User: A glutamate sits on a helix of Pseudomonas aeruginosa inorganic pyrophosphatase, close to exposed leucines and a histidine. How does this minibinder meet that site?
Target: MSYSKIPAGKDLPNDIYVAIEIPANHAPIKYEIDKDTDCLFVDRFMATPMFYPANYGFIPNTLADDGDPLDVLVVTPYPVAPGSVIRARPVGVLHMTDEAGGDAKLIAVPHDKLSVLYKDVKEYTDLPALLLEQIKHFFENYKDLEKGKWVKVEGWGNADAARAEITKAVAAFQK
Starting binder: SYAAFLRRFLARLRGWMREARRRARSSGDPFEALQYAQIYRNVRNNYEYYRDYLREYLREEREAAR

Advisor: All structures and outcomes here are computed, and none comes from an experiment. The binder's first helix runs from the target's Pro49 past that glutamate, Glu133, to Leu130. Its second helix touches the target's Leu117, Pro128 and Phe51, among others.

User: What does methionine in place of the binder's Ala20 do?

Advisor: Computed binding drops sharply. Ala20, on the first helix, only grazes the target's Leu130, and the mutant has no reliable pose. There may be too little room for a long side chain.

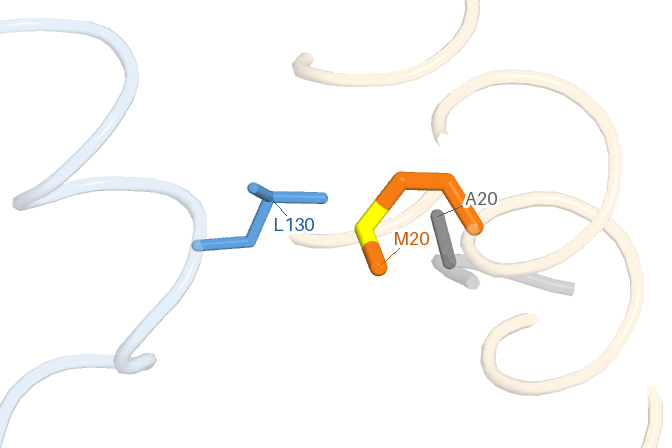
Methionine in place of Ala20 near Leu130, with the old side chain gray, the new one orange and target residues blue. These views use one predicted model apiece and draw its polar contacts as dashes; the text counts only contacts that most of the models share.

User: And phenylalanine in place of Trp16, on the same helix?

Advisor: It ranks far lower, with no dependable pose. Tryptophan lies against the target's Leu130, Glu133, Gln134 and His137 and hydrogen-bonds to Glu133. Phenylalanine is smaller and lacks the ring NH, and either difference could matter.

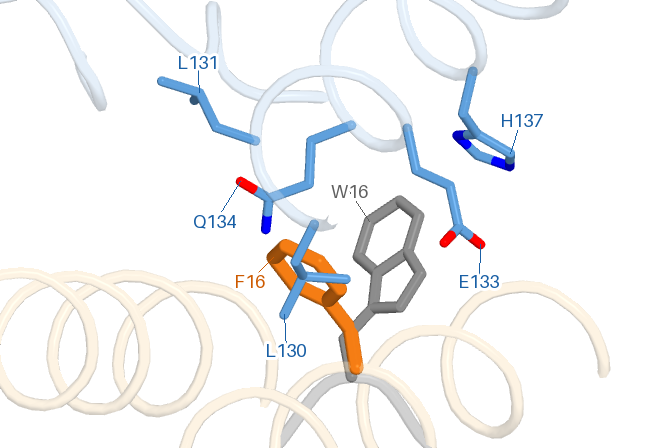
Phenylalanine in place of Trp16, overlaid on the earlier pose, with the target's Leu130, Leu131, Glu133, Gln134 and His137.

User: What about isoleucine in place of Phe9, also on the first helix?

Advisor: The ranking is essentially unchanged, and the parent sequence stays. Isoleucine keeps the target's Met50 but loses His137, while the binder's Tyr2 and Phe5 shed some packing. An aromatic ring seems dispensable here.

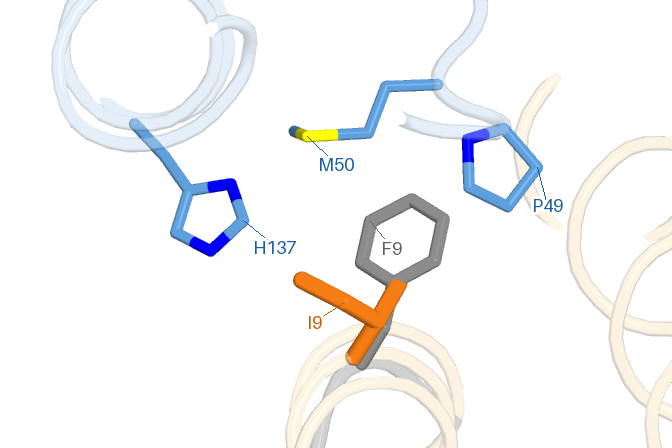
Isoleucine in place of Phe9, with the target's Pro49, Met50 and His137.

User: On the second helix, how does leucine in place of Phe31 fare?

Advisor: This mutant is a poorer predicted binder. Phenylalanine touches the target's Leu117 and Tyr118, whereas leucine reaches only Leu117. The larger ring probably covers this loop better.

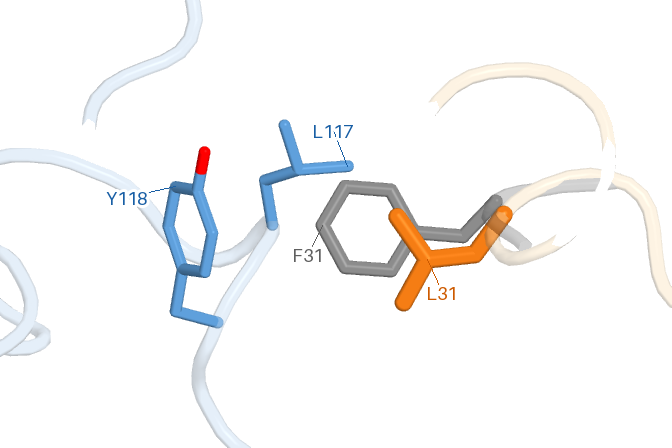
Leucine in place of Phe31, with the target's Leu117 and Tyr118.

User: And methionine in place of Gln35, a turn along?

Advisor: The calculation favors it, and it joins the parent sequence. Methionine keeps glutamine's contact with the target's Pro128 and adds Tyr118. The binder's Phe31 also gains the target's Val121, and its Leu34 gains Leu117. A flexible nonpolar chain plausibly suits this greasy patch better than an amide.

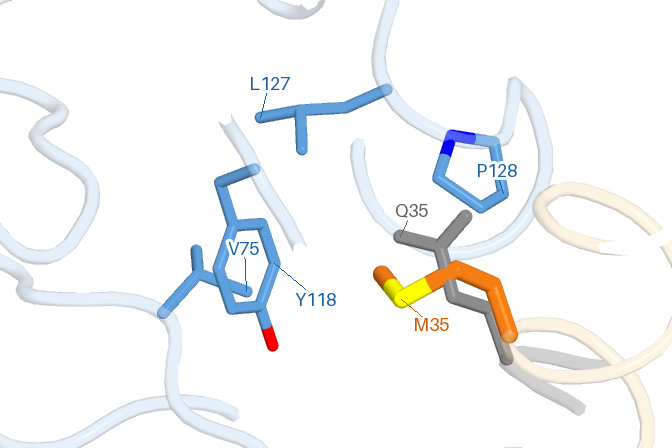
Methionine in place of Gln35, with the target's Val75, Tyr118, Leu127 and Pro128.

User: What happens with glutamate in place of Arg12, on the first helix?

Advisor: It is strongly disfavored, and no trustworthy pose emerges. Arginine forms a salt bridge with the target's Glu133 and rests against His137. The mutation removes that pairing and probably sets like charges against each other.

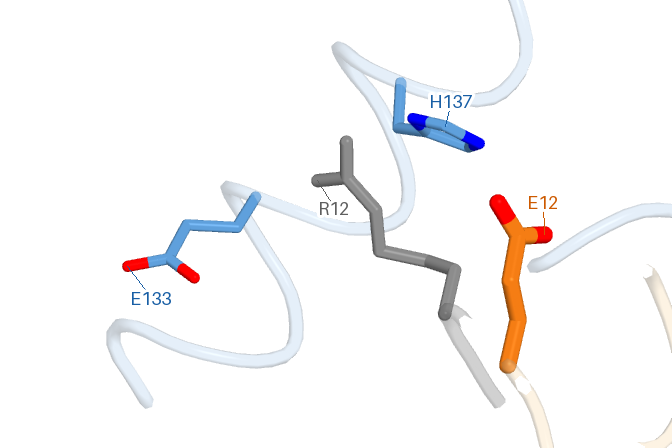
Glutamate in place of Arg12, with the target's Glu133 and His137.

User: How about valine in place of Ile39, on the second helix?

Advisor: Computed binding falls steeply, leaving the pose uncertain. Isoleucine nestles against the target's Pro128, Leu130 and Leu131. Valine is just one carbon smaller, which suggests a close fit matters, though it does not fully explain so large a drop.

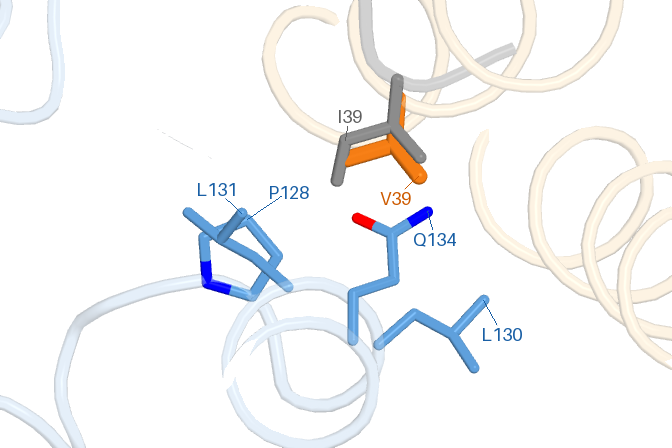
Valine in place of Ile39, with the target's Pro128, Leu130, Leu131 and Gln134.

User: And lysine in place of Phe5, early in the first helix?

Advisor: The mutant ranks lower. Phenylalanine touches the target's Thr48, Pro49, Met50, Asn141, Asp144 and Leu145. Lysine makes a salt bridge with Asp144 but otherwise keeps only Leu145. An exposed ion pair apparently cannot repay the lost packing.

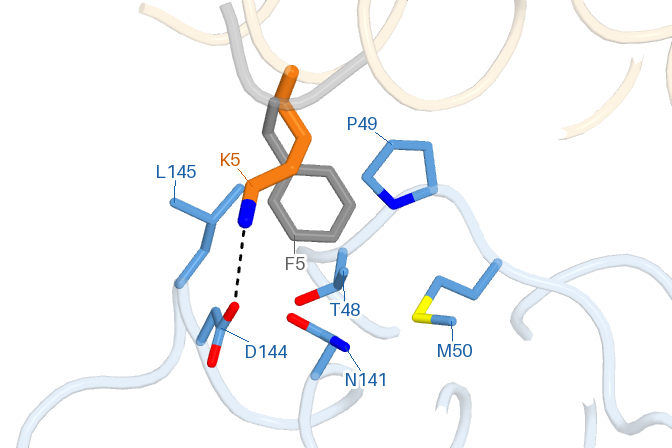
Lysine in place of Phe5, with the target's Thr48, Pro49, Met50, Asn141, Asp144 and Leu145.

User: What about tryptophan in place of Tyr2, at that helix's start?

Advisor: This is a better predicted binder and becomes the parent sequence. Both rings lie on the target's Pro49 and Leu145, so the contacts alone don't explain the gain. The broader ring may cover them more fully.

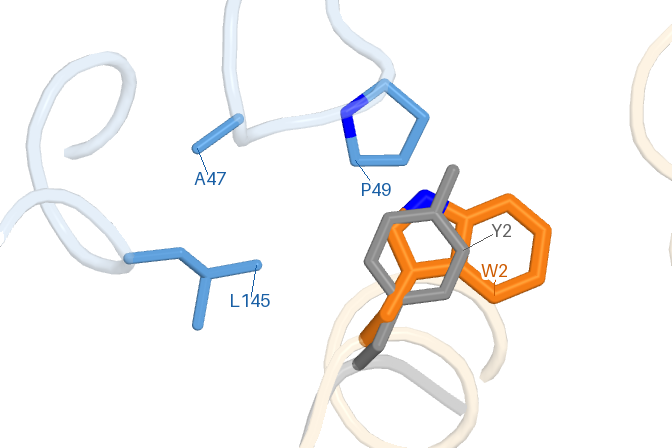
Tryptophan in place of Tyr2, with the target's Ala47, Pro49 and Leu145.

User: What does glutamate in place of Phe9 do?

Advisor: Computed binding goes down. In this parent sequence, Phe9 touches the target's Met50, Phe51 and His137. Glutamate hydrogen-bonds to His137 but abandons the nonpolar pair, and the binder's Arg12 loses its salt bridge. Since isoleucine was tolerated, the trouble is probably charge in a hydrophobic spot.

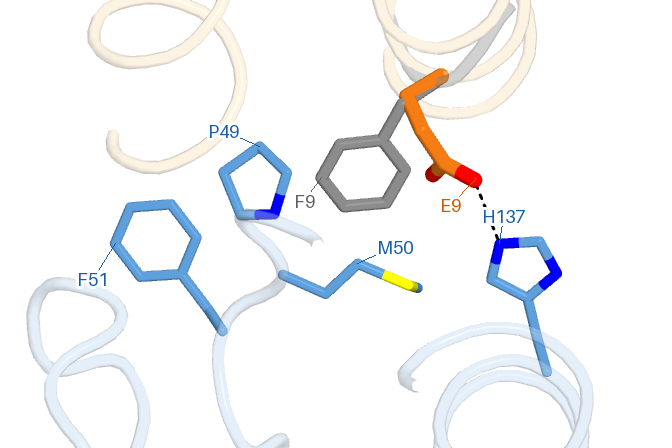
Glutamate in place of Phe9, with the target's Pro49, Met50, Phe51 and His137.

User: And tryptophan in place of Tyr53, on the second helix?

Advisor: It ranks higher and is carried forward. Tyrosine has no lasting contact with the target, while tryptophan reaches its Pro28. Aromatic rings pack well on proline, so this likely extends the interface.

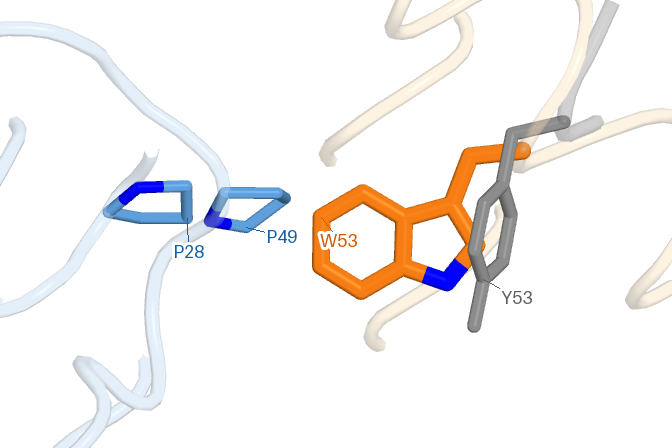
Tryptophan in place of Tyr53, with the target's Pro28 and Pro49.

User: With Trp53 present, how does glutamate in place of Phe9 fare?

Advisor: The calculation disfavors it again. Glutamate touches and hydrogen-bonds to the target's His137 but gives up Met50 and Phe51, and the binder's Phe5 and Leu6 lose contacts. Arg12 keeps its salt bridge this time, pointing to lost packing as the shared cause.

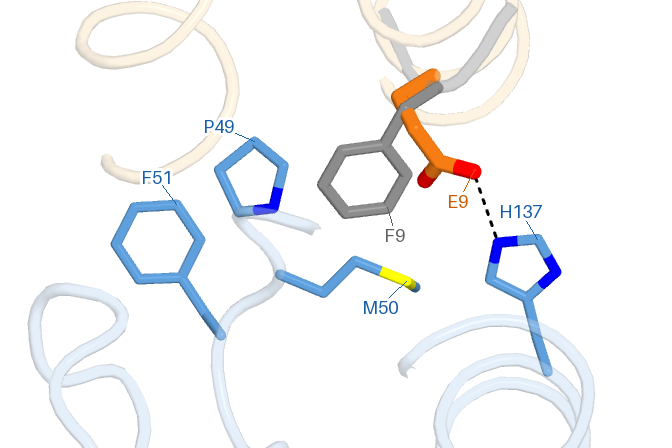
Glutamate in place of Phe9, beside the target's Pro49, Met50, Phe51 and His137.

User: What about phenylalanine in place of Arg12?

Advisor: This is a much poorer predicted binder, without a settled pose. A ring cannot replace arginine's salt bridge to the target's Glu133, so even an uncharged substitute can be costly.

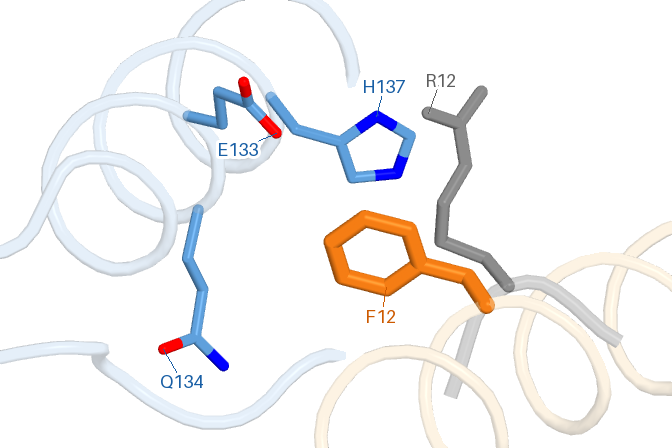
Phenylalanine in place of Arg12, with the target's Glu133, Gln134 and His137.

User: And isoleucine in place of Trp16?

Advisor: It ranks far lower and cannot be placed reliably. Like phenylalanine, isoleucine can neither hydrogen-bond to the target's Glu133 nor match tryptophan's spread over Leu130, Gln134 and His137. Hydrophobicity alone seems insufficient.

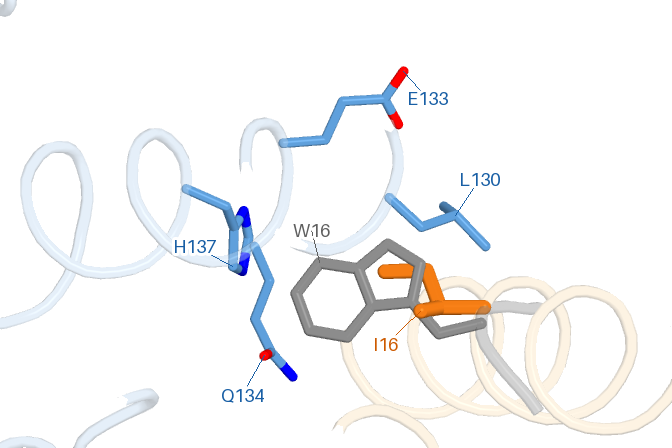
Isoleucine in place of Trp16, with the target's Leu130, Glu133, Gln134 and His137.

User: How does phenylalanine in place of Tyr36, on the second helix, compare?

Advisor: Computed binding goes down a long way. The ring still lies on the target's Pro128 and Leu130, but the hydrogen bond to the backbone of Ala129 disappears. Only a hydroxyl is removed, so that bond is very likely important.

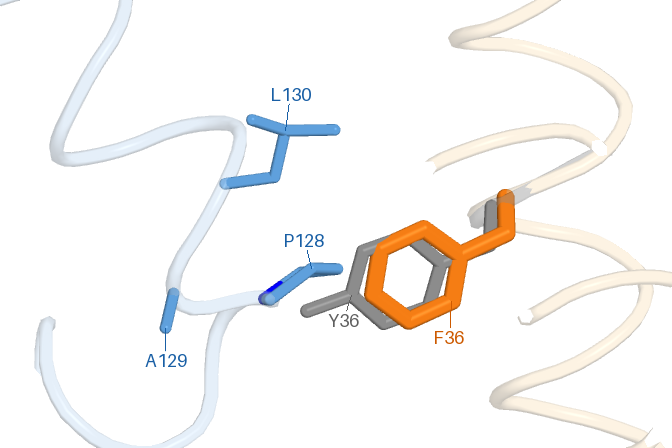
Phenylalanine in place of Tyr36, with the target's Pro128, Ala129 and Leu130.

User: And isoleucine in place of Arg12?

Advisor: The mutant ranks lower, though less drastically than with glutamate or phenylalanine. Isoleucine still touches the target's His137, but the Glu133 salt bridge goes, and the binder's Phe9 and Leu13 slip off the target's Phe51. All three substitutes lack the positive charge, a plausible common cause; why isoleucine costs less is unclear.

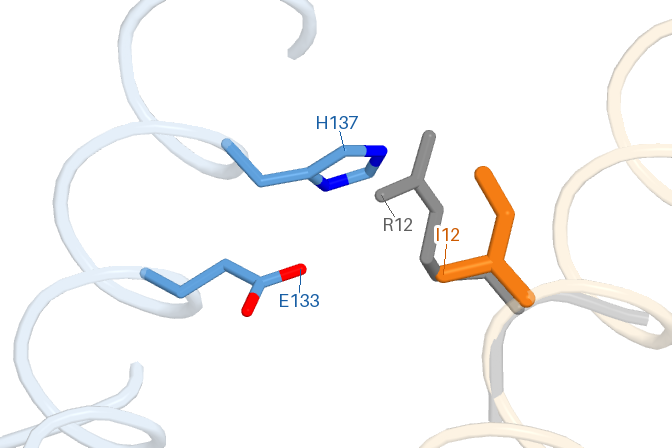
Isoleucine in place of Arg12, with the target's Glu133 and His137.

User: Which design comes out on top?

Advisor: The one carrying Trp2, Met35 and Trp53. It ranks far above the start, with a confidently predicted interface.
Final binder: SWAAFLRRFLARLRGWMREARRRARSSGDPFEALMYAQIYRNVRNNYEYYRDWLREYLREEREAAR

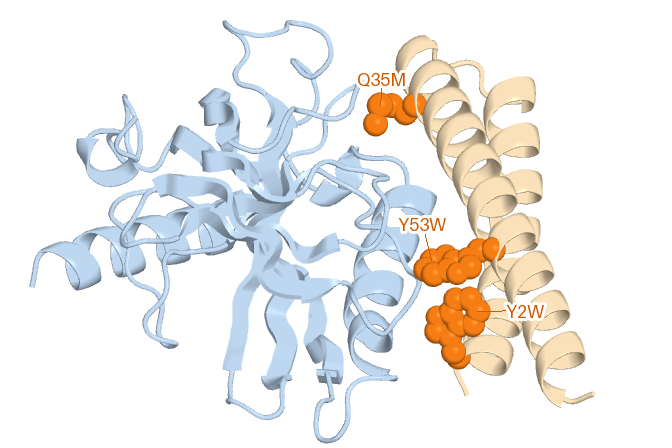
The final complex, with the target pale blue, the binder pale orange and the changed side chains as orange spheres.

User: So what does this target want from a binder?

Advisor: The predictions favor precise polar contacts amid broad nonpolar packing. The target's Glu133 is best served by the binder's positively charged Arg12 and the large, hydrogen-bonding Trp16. Binder Tyr36 needs its hydroxyl for the target's Ala129 backbone, and binder Ile39 its full bulk against the neighboring leucines.

Around these, the calculation prefers hydrophobic binder residues: Trp2 and Phe5 over the target's Pro49 and Leu145, phenylalanine or isoleucine at position 9 against Met50, Phe31 and Met35 by Tyr118, and Trp53 on Pro28. It disfavors trading packing for charge at binder positions 5 and 9, removing the positive charge at 12, shrinking 16, 31 or 39, and putting a long side chain at 20.